Engineer: The target is a DUF448 domain-containing protein from Syntrophomonadaceae.

Target sequence: MNMARMRKLPLRMCVGCREMKIKKELIRIVRSPDGQIVVDSTGKKAGRGAYICPDLQCFNKAVKSKSIHKALEHDIPAEVLAAIEAKIAGMNS

Starting antibody Fv, each chain numbered sequentially: VH: DVQLVESGGGLVQPGGSRKLSCAASGFNFGDSNMHWVRQAPEMGLEWVAYISHSGRTKYYGDTVKGRFTISRDNPKNTLFLQMTSLRSEDTAMYYCARGLIIGPGGYIVYDYWGQGTSVTVSS VL: NIMLTQSPSSLAVSAGERVTMSCKSTQSLLDEFDQENYLAWYQQKPGQSPKLLIYWASTRASGVPDRFTGSGSGTDFTLTINSVQPEDLAVYYCHQNYYLFTFGGGTKLEIK

Analyst: All structures and binding effects here are computed predictions, not laboratory measurements.

Engineer: What do light-chain Leu30Trp and Tyr98Trp do? Leu30 has no stable contact, while Tyr98 rests on target Pro10 and hydrogen-bonds to target Leu11, backbone to backbone.

Analyst: The mutant scores level with the starting design, which remains the reference. Trp30 finds no partner, and Trp98 keeps Pro10 but loses the backbone bond. Extra bulk seems to offer nothing here.

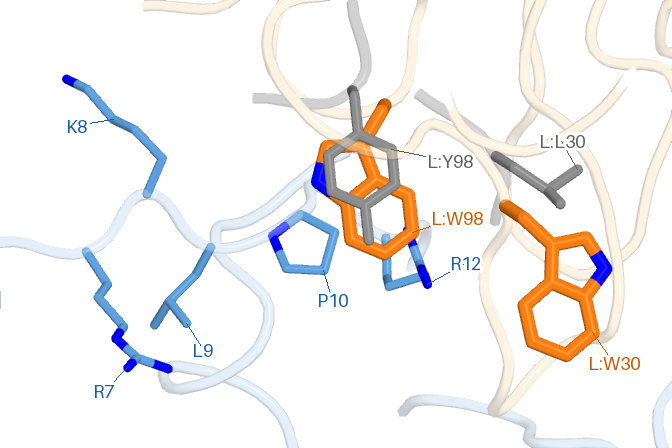
Light-chain Tyr98Trp and Leu30Trp with target Lys8 and Pro10; close-ups show old side chains gray, new ones orange and target residues blue. These views use one predicted model apiece and draw its polar contacts as dashes; the description keeps to bonds found in a majority of the models.

Engineer: How about heavy-chain Asn33Thr and Tyr59His with light-chain Ser28Asn? Only Tyr59 has a steady contact, against target Leu11.

Analyst: That is a predicted loss, with no reliable binding arrangement. Histidine may cover the greasy leucine less well, though any of the mutations could be responsible.

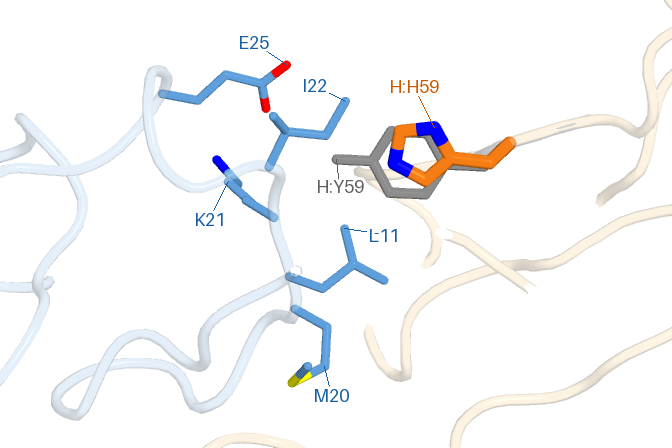
Heavy-chain Tyr59His, overlaid on the reference pose, with target Leu11 and Met20.

Engineer: And heavy-chain Tyr59Ser with light-chain Leu100Glu? Leu100 grazes the same target Leu11 that Tyr59 leans on.

Analyst: It scores below the reference, and its placement is uncertain. Polar side chains probably make poor neighbours for that leucine.

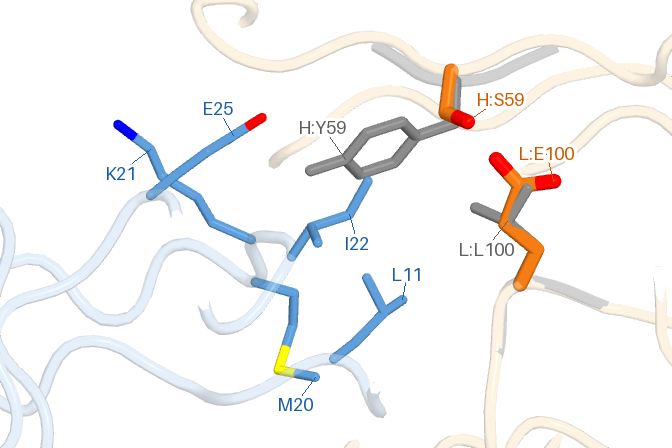
Heavy-chain Tyr59Ser and light-chain Leu100Glu, overlaid on the reference pose, with target Leu11 and Ile22.

Engineer: What about heavy-chain Thr57Asp and Tyr59Val? Thr57 hydrogen-bonds to target Glu19, and Tyr59 covers Leu11.

Analyst: The pair is predicted to impair binding, leaving no dependable pose. Aspartate could repel Glu19, and valine, although nonpolar, may lack tyrosine's reach.

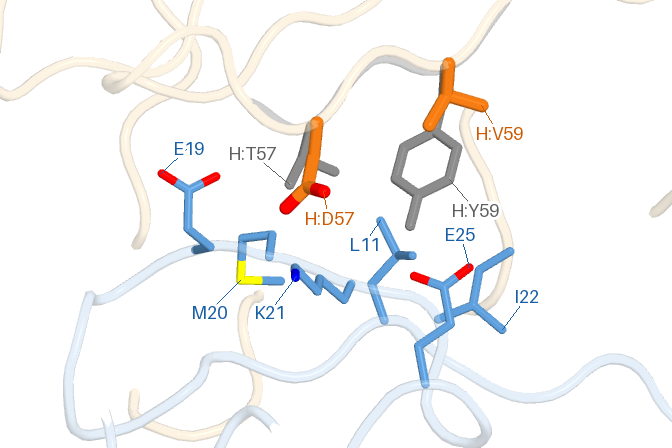
Heavy-chain Thr57Asp and Tyr59Val, overlaid on the reference pose, with target Leu11 and Glu19.

Engineer: Suppose the residues by target Leu11 turn positive, through heavy-chain Tyr59Arg and light-chain Leu100Lys?

Analyst: This also scores below the reference, without settling on the target. Neither charge seems to suit this patch. Every Tyr59 replacement accompanies a loss, though none is made alone.

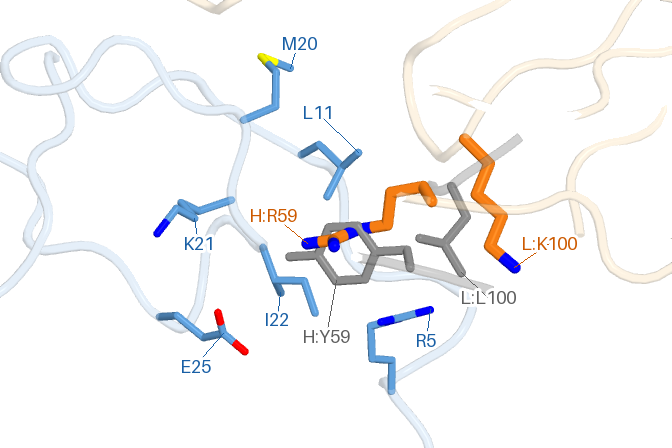
Heavy-chain Tyr59Arg and light-chain Leu100Lys with target Arg5, Leu11 and Ile22.

Engineer: What follows from heavy-chain Pro104His and light-chain Tyr98Leu? Pro104 has no lasting contact, and Tyr98 holds target Pro10 and the Leu11 backbone.

Analyst: A predicted gain, so this becomes the reference. His104 meets target Ala71, Leu98 preserves what tyrosine did, and light-chain Tyr99 also reaches Pro10. Leucine may fit without disturbing the backbone pairing, but the credit cannot be divided.

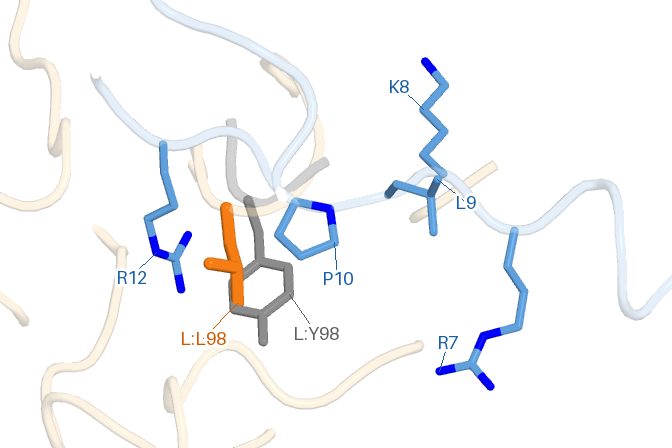
Light-chain Tyr98Leu with target Lys8, Leu9 and Pro10.

Engineer: What if heavy-chain His104Pro is paired with light-chain Phe33Tyr? His104 touches target Ala71, and Phe33 lies against Arg28 and the Gly43 to Lys45 loop.

Analyst: The mutant scores below the reference. Pro104 contacts target Arg48 and Ala71, and Tyr33 adds hydrogen bonds to Arg28 and the Gly43 backbone, so the contacts do not explain the drop.

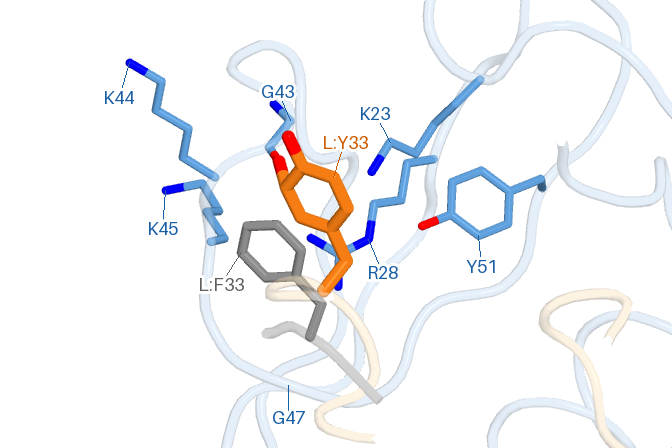
Light-chain Phe33Tyr with target Arg28, Gly43 and Lys44.

Engineer: How do heavy-chain Gly106Asp and light-chain Leu100Ile fare? Gly106 skims target Met13 and Met20, while Leu100 now sits against Lys8 and Leu11.

Analyst: They bring a large predicted loss and no trustworthy pose. Aspartate may crowd the methionines with a charge, or isoleucine's branching may fit badly.

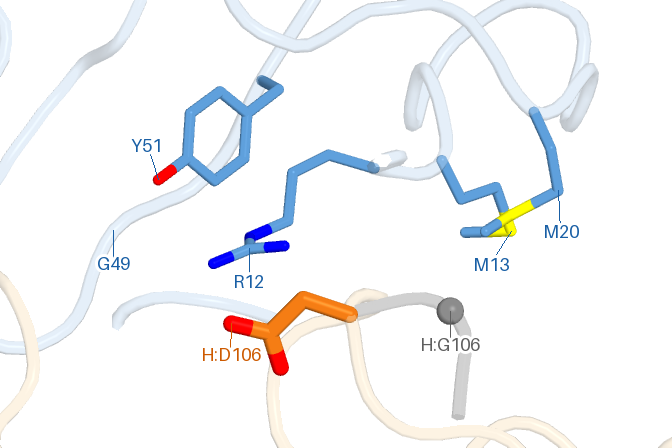
Heavy-chain Gly106Asp with target Met13 and Met20.

Engineer: And heavy-chain Gly105Met with light-chain Leu100Phe? Gly105 only brushes target Leu11, Arg12 and Met13, and Leu100 contacts Lys8 and Leu11.

Analyst: This scores far above the reference and replaces it. Met105 lies along target Arg12 and forms a backbone hydrogen bond with Met13, while Phe100 extends to Ile22. Heavy-chain His104 also bonds to the target's Gly49 backbone. Both larger nonpolar side chains plausibly fill spare room, though neither effect is isolated.

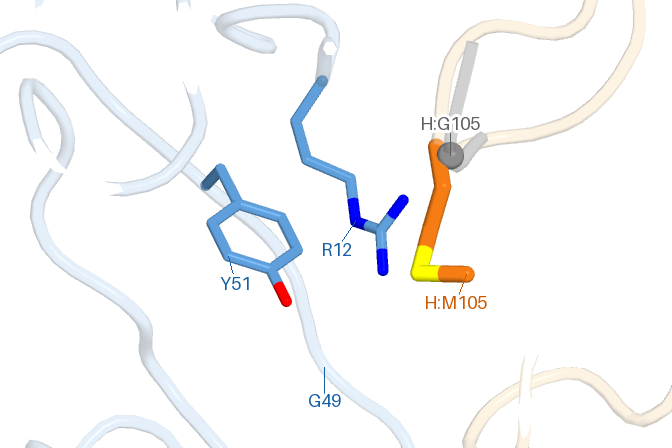
Heavy-chain Gly105Met with target Arg12, Gly49 and Tyr51.

Engineer: What about heavy-chain His104Asn with light-chain Phe33Tyr? His104 hydrogen-bonds to target Arg48 and Gly49 and touches Ala71; Phe33 rests on Arg28 and Lys44.

Analyst: The combination is predicted to impair binding. Asn104 keeps only Ala71, while Tyr33 again bonds to the target's Gly43 backbone. Losing histidine's hydrogen bonds may matter, but both mutants that remove it also carry Tyr33.

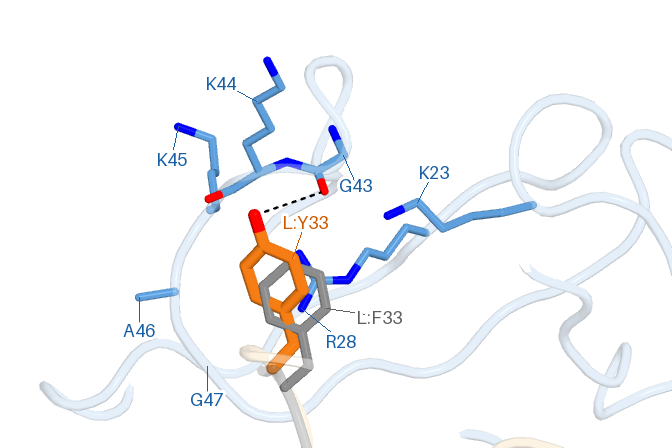
Light-chain Phe33Tyr with target Arg28, Gly43, Lys44 and Lys45.

Engineer: What happens with heavy-chain Asn33Gln, His53Asn and Gly103Asn? Asn33 and Gly103 just graze target Arg18 and Met13 respectively, while His53 bonds to the Cys17 backbone and touches Glu19.

Analyst: They score above the reference and are carried forward. The new residues make only faint contact, but heavy-chain Arg56 and Thr57 close against target Glu19, and Tyr59 against Met20. The benefit may be indirect, through neighbours settling.

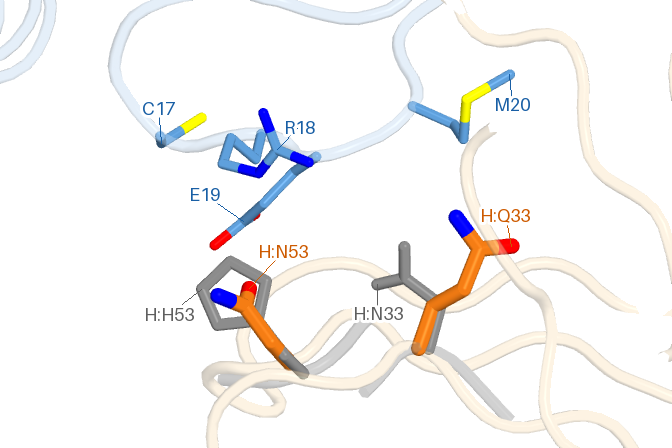
Heavy-chain His53Asn and Asn33Gln with target Cys17, Glu19 and Met20.

Engineer: And heavy-chain Ile102Val with light-chain Phe101Tyr? Ile102 has no steady partner, and Phe101 touches target Leu11.

Analyst: A predicted gain makes this the reference. Val102 stays free and Tyr101 keeps Leu11, so the local contacts give no explanation. Elsewhere, light-chain Glu32 gains a salt bridge to target Lys23 and Leu98 regains Pro10, which may help.

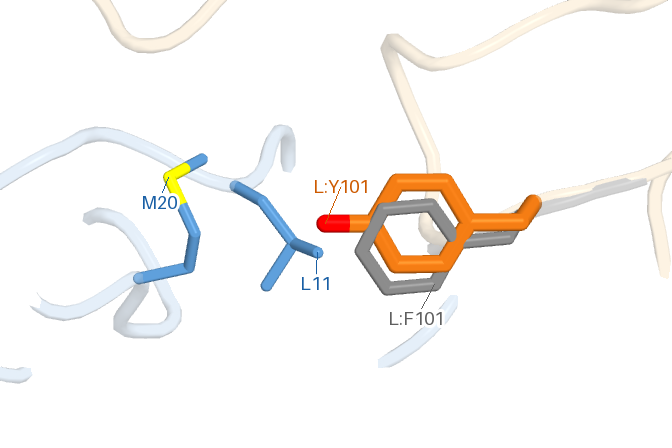
Light-chain Phe101Tyr with target Leu11 and Met20.

Engineer: What do heavy-chain Ser52Asp and light-chain Phe100Tyr do? Ser52 hydrogen-bonds to target Glu19, and Phe100 nestles against Arg7, Leu11 and Ile22.

Analyst: The mutant scores far below the reference. Asp52 puts a negative charge beside Glu19 in place of the hydrogen bond, Tyr100 loses Ile22, and the Lys23 salt bridge disappears. Repulsion is a likely contributor, and tyrosine's hydroxyl may suit the nonpolar patch poorly.

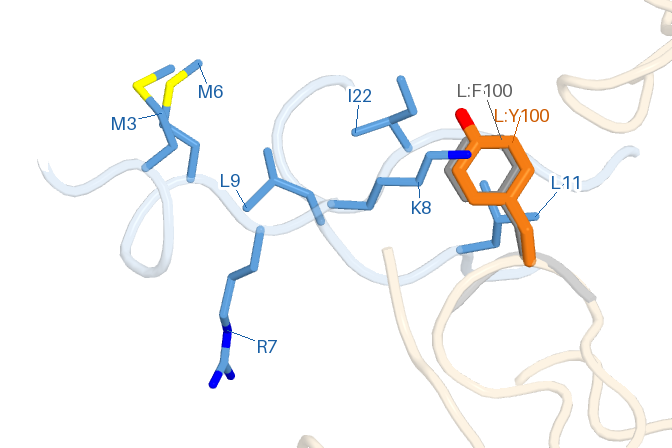
Light-chain Phe100Tyr with target Lys8, Leu11 and Ile22.

Engineer: How about heavy-chain Ser52Ile with light-chain Tyr99Asp? Ser52 bonds to target Glu19, and Tyr99 spans Lys8, Leu9 and Pro10.

Analyst: The predicted loss is large, and no convincing complex forms. Isoleucine's side chain cannot donate a hydrogen bond, and aspartate probably cannot replace the ring's broad surface, even near a lysine.

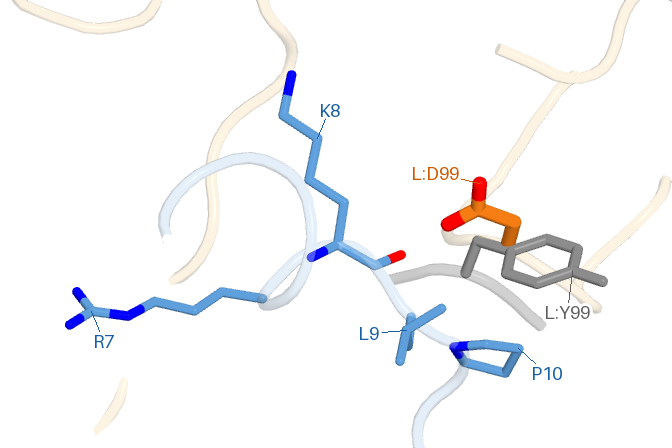
Light-chain Tyr99Asp with target Lys8, Leu9 and Pro10.

Engineer: And heavy-chain Ser52Arg with Thr57Gln? Both old residues hydrogen-bond to target Glu19, and Thr57 also touches Lys21.

Analyst: They are predicted to impair binding severely, with the pose unresolved. Arginine complements glutamate's charge, but these longer side chains may not fit where short hydroxyl groups do.

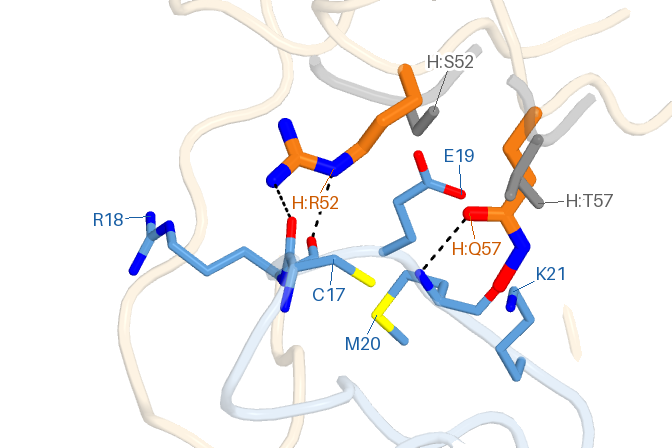
Heavy-chain Thr57Gln and Ser52Arg with target Glu19 and Lys21.

Engineer: Which design comes out best overall?

Analyst: The one carrying heavy-chain Asn33Gln, His53Asn, Ile102Val, Gly103Asn, Pro104His and Gly105Met, with light-chain Tyr98Leu, Leu100Phe and Phe101Tyr. It scores far above the start, with a confidently modelled interface.

Its sequence: VH: DVQLVESGGGLVQPGGSRKLSCAASGFNFGDSQMHWVRQAPEMGLEWVAYISNSGRTKYYGDTVKGRFTISRDNPKNTLFLQMTSLRSEDTAMYYCARGLIVNHMGYIVYDYWGQGTSVTVSS VL: NIMLTQSPSSLAVSAGERVTMSCKSTQSLLDEFDQENYLAWYQQKPGQSPKLLIYWASTRASGVPDRFTGSGSGTDFTLTINSVQPEDLAVYYCHQNLYFYTFGGGTKLEIK

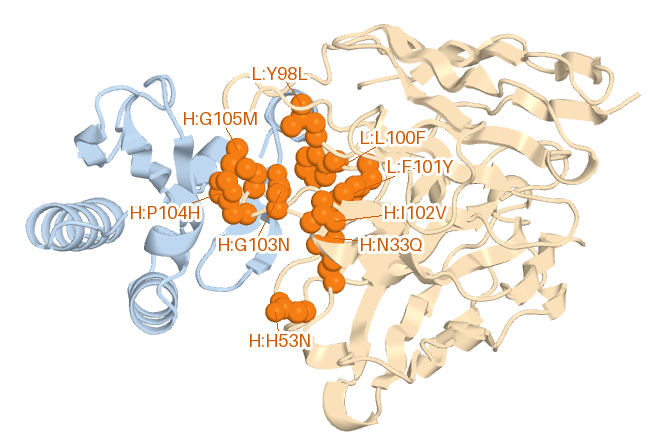
The whole final complex, target pale blue and binder pale orange, with side chains that differ from the start as orange spheres.

Engineer: What does this target want from a binder?

Analyst: The predictions favor short hydroxyl side chains around target Glu19, at heavy-chain Ser52, Ser54 and Thr57, with Arg56 supplying a salt bridge. Around target Leu11 they favor rings: heavy-chain Tyr59 and light-chain Phe100 and Tyr101. Light-chain Leu98 and Tyr99 cover target Pro10.

Heavy-chain Met105 offers a long nonpolar side chain to target Arg12 and Tyr51, His104 bonds to Gly49, and light-chain Phe33 rests on Arg28 and Lys44. Acidic residues belong opposite basic ones: light-chain Asp31 and Glu32 face target Arg12 and Lys23, and heavy-chain Asp62 faces Arg7.

Although every mutant combines changes, the predictions argue against acids or bulk beside target Glu19, charges by Leu11 or the Met13 and Met20 patch, and giving up the rings at heavy-chain 59 and light-chain 99.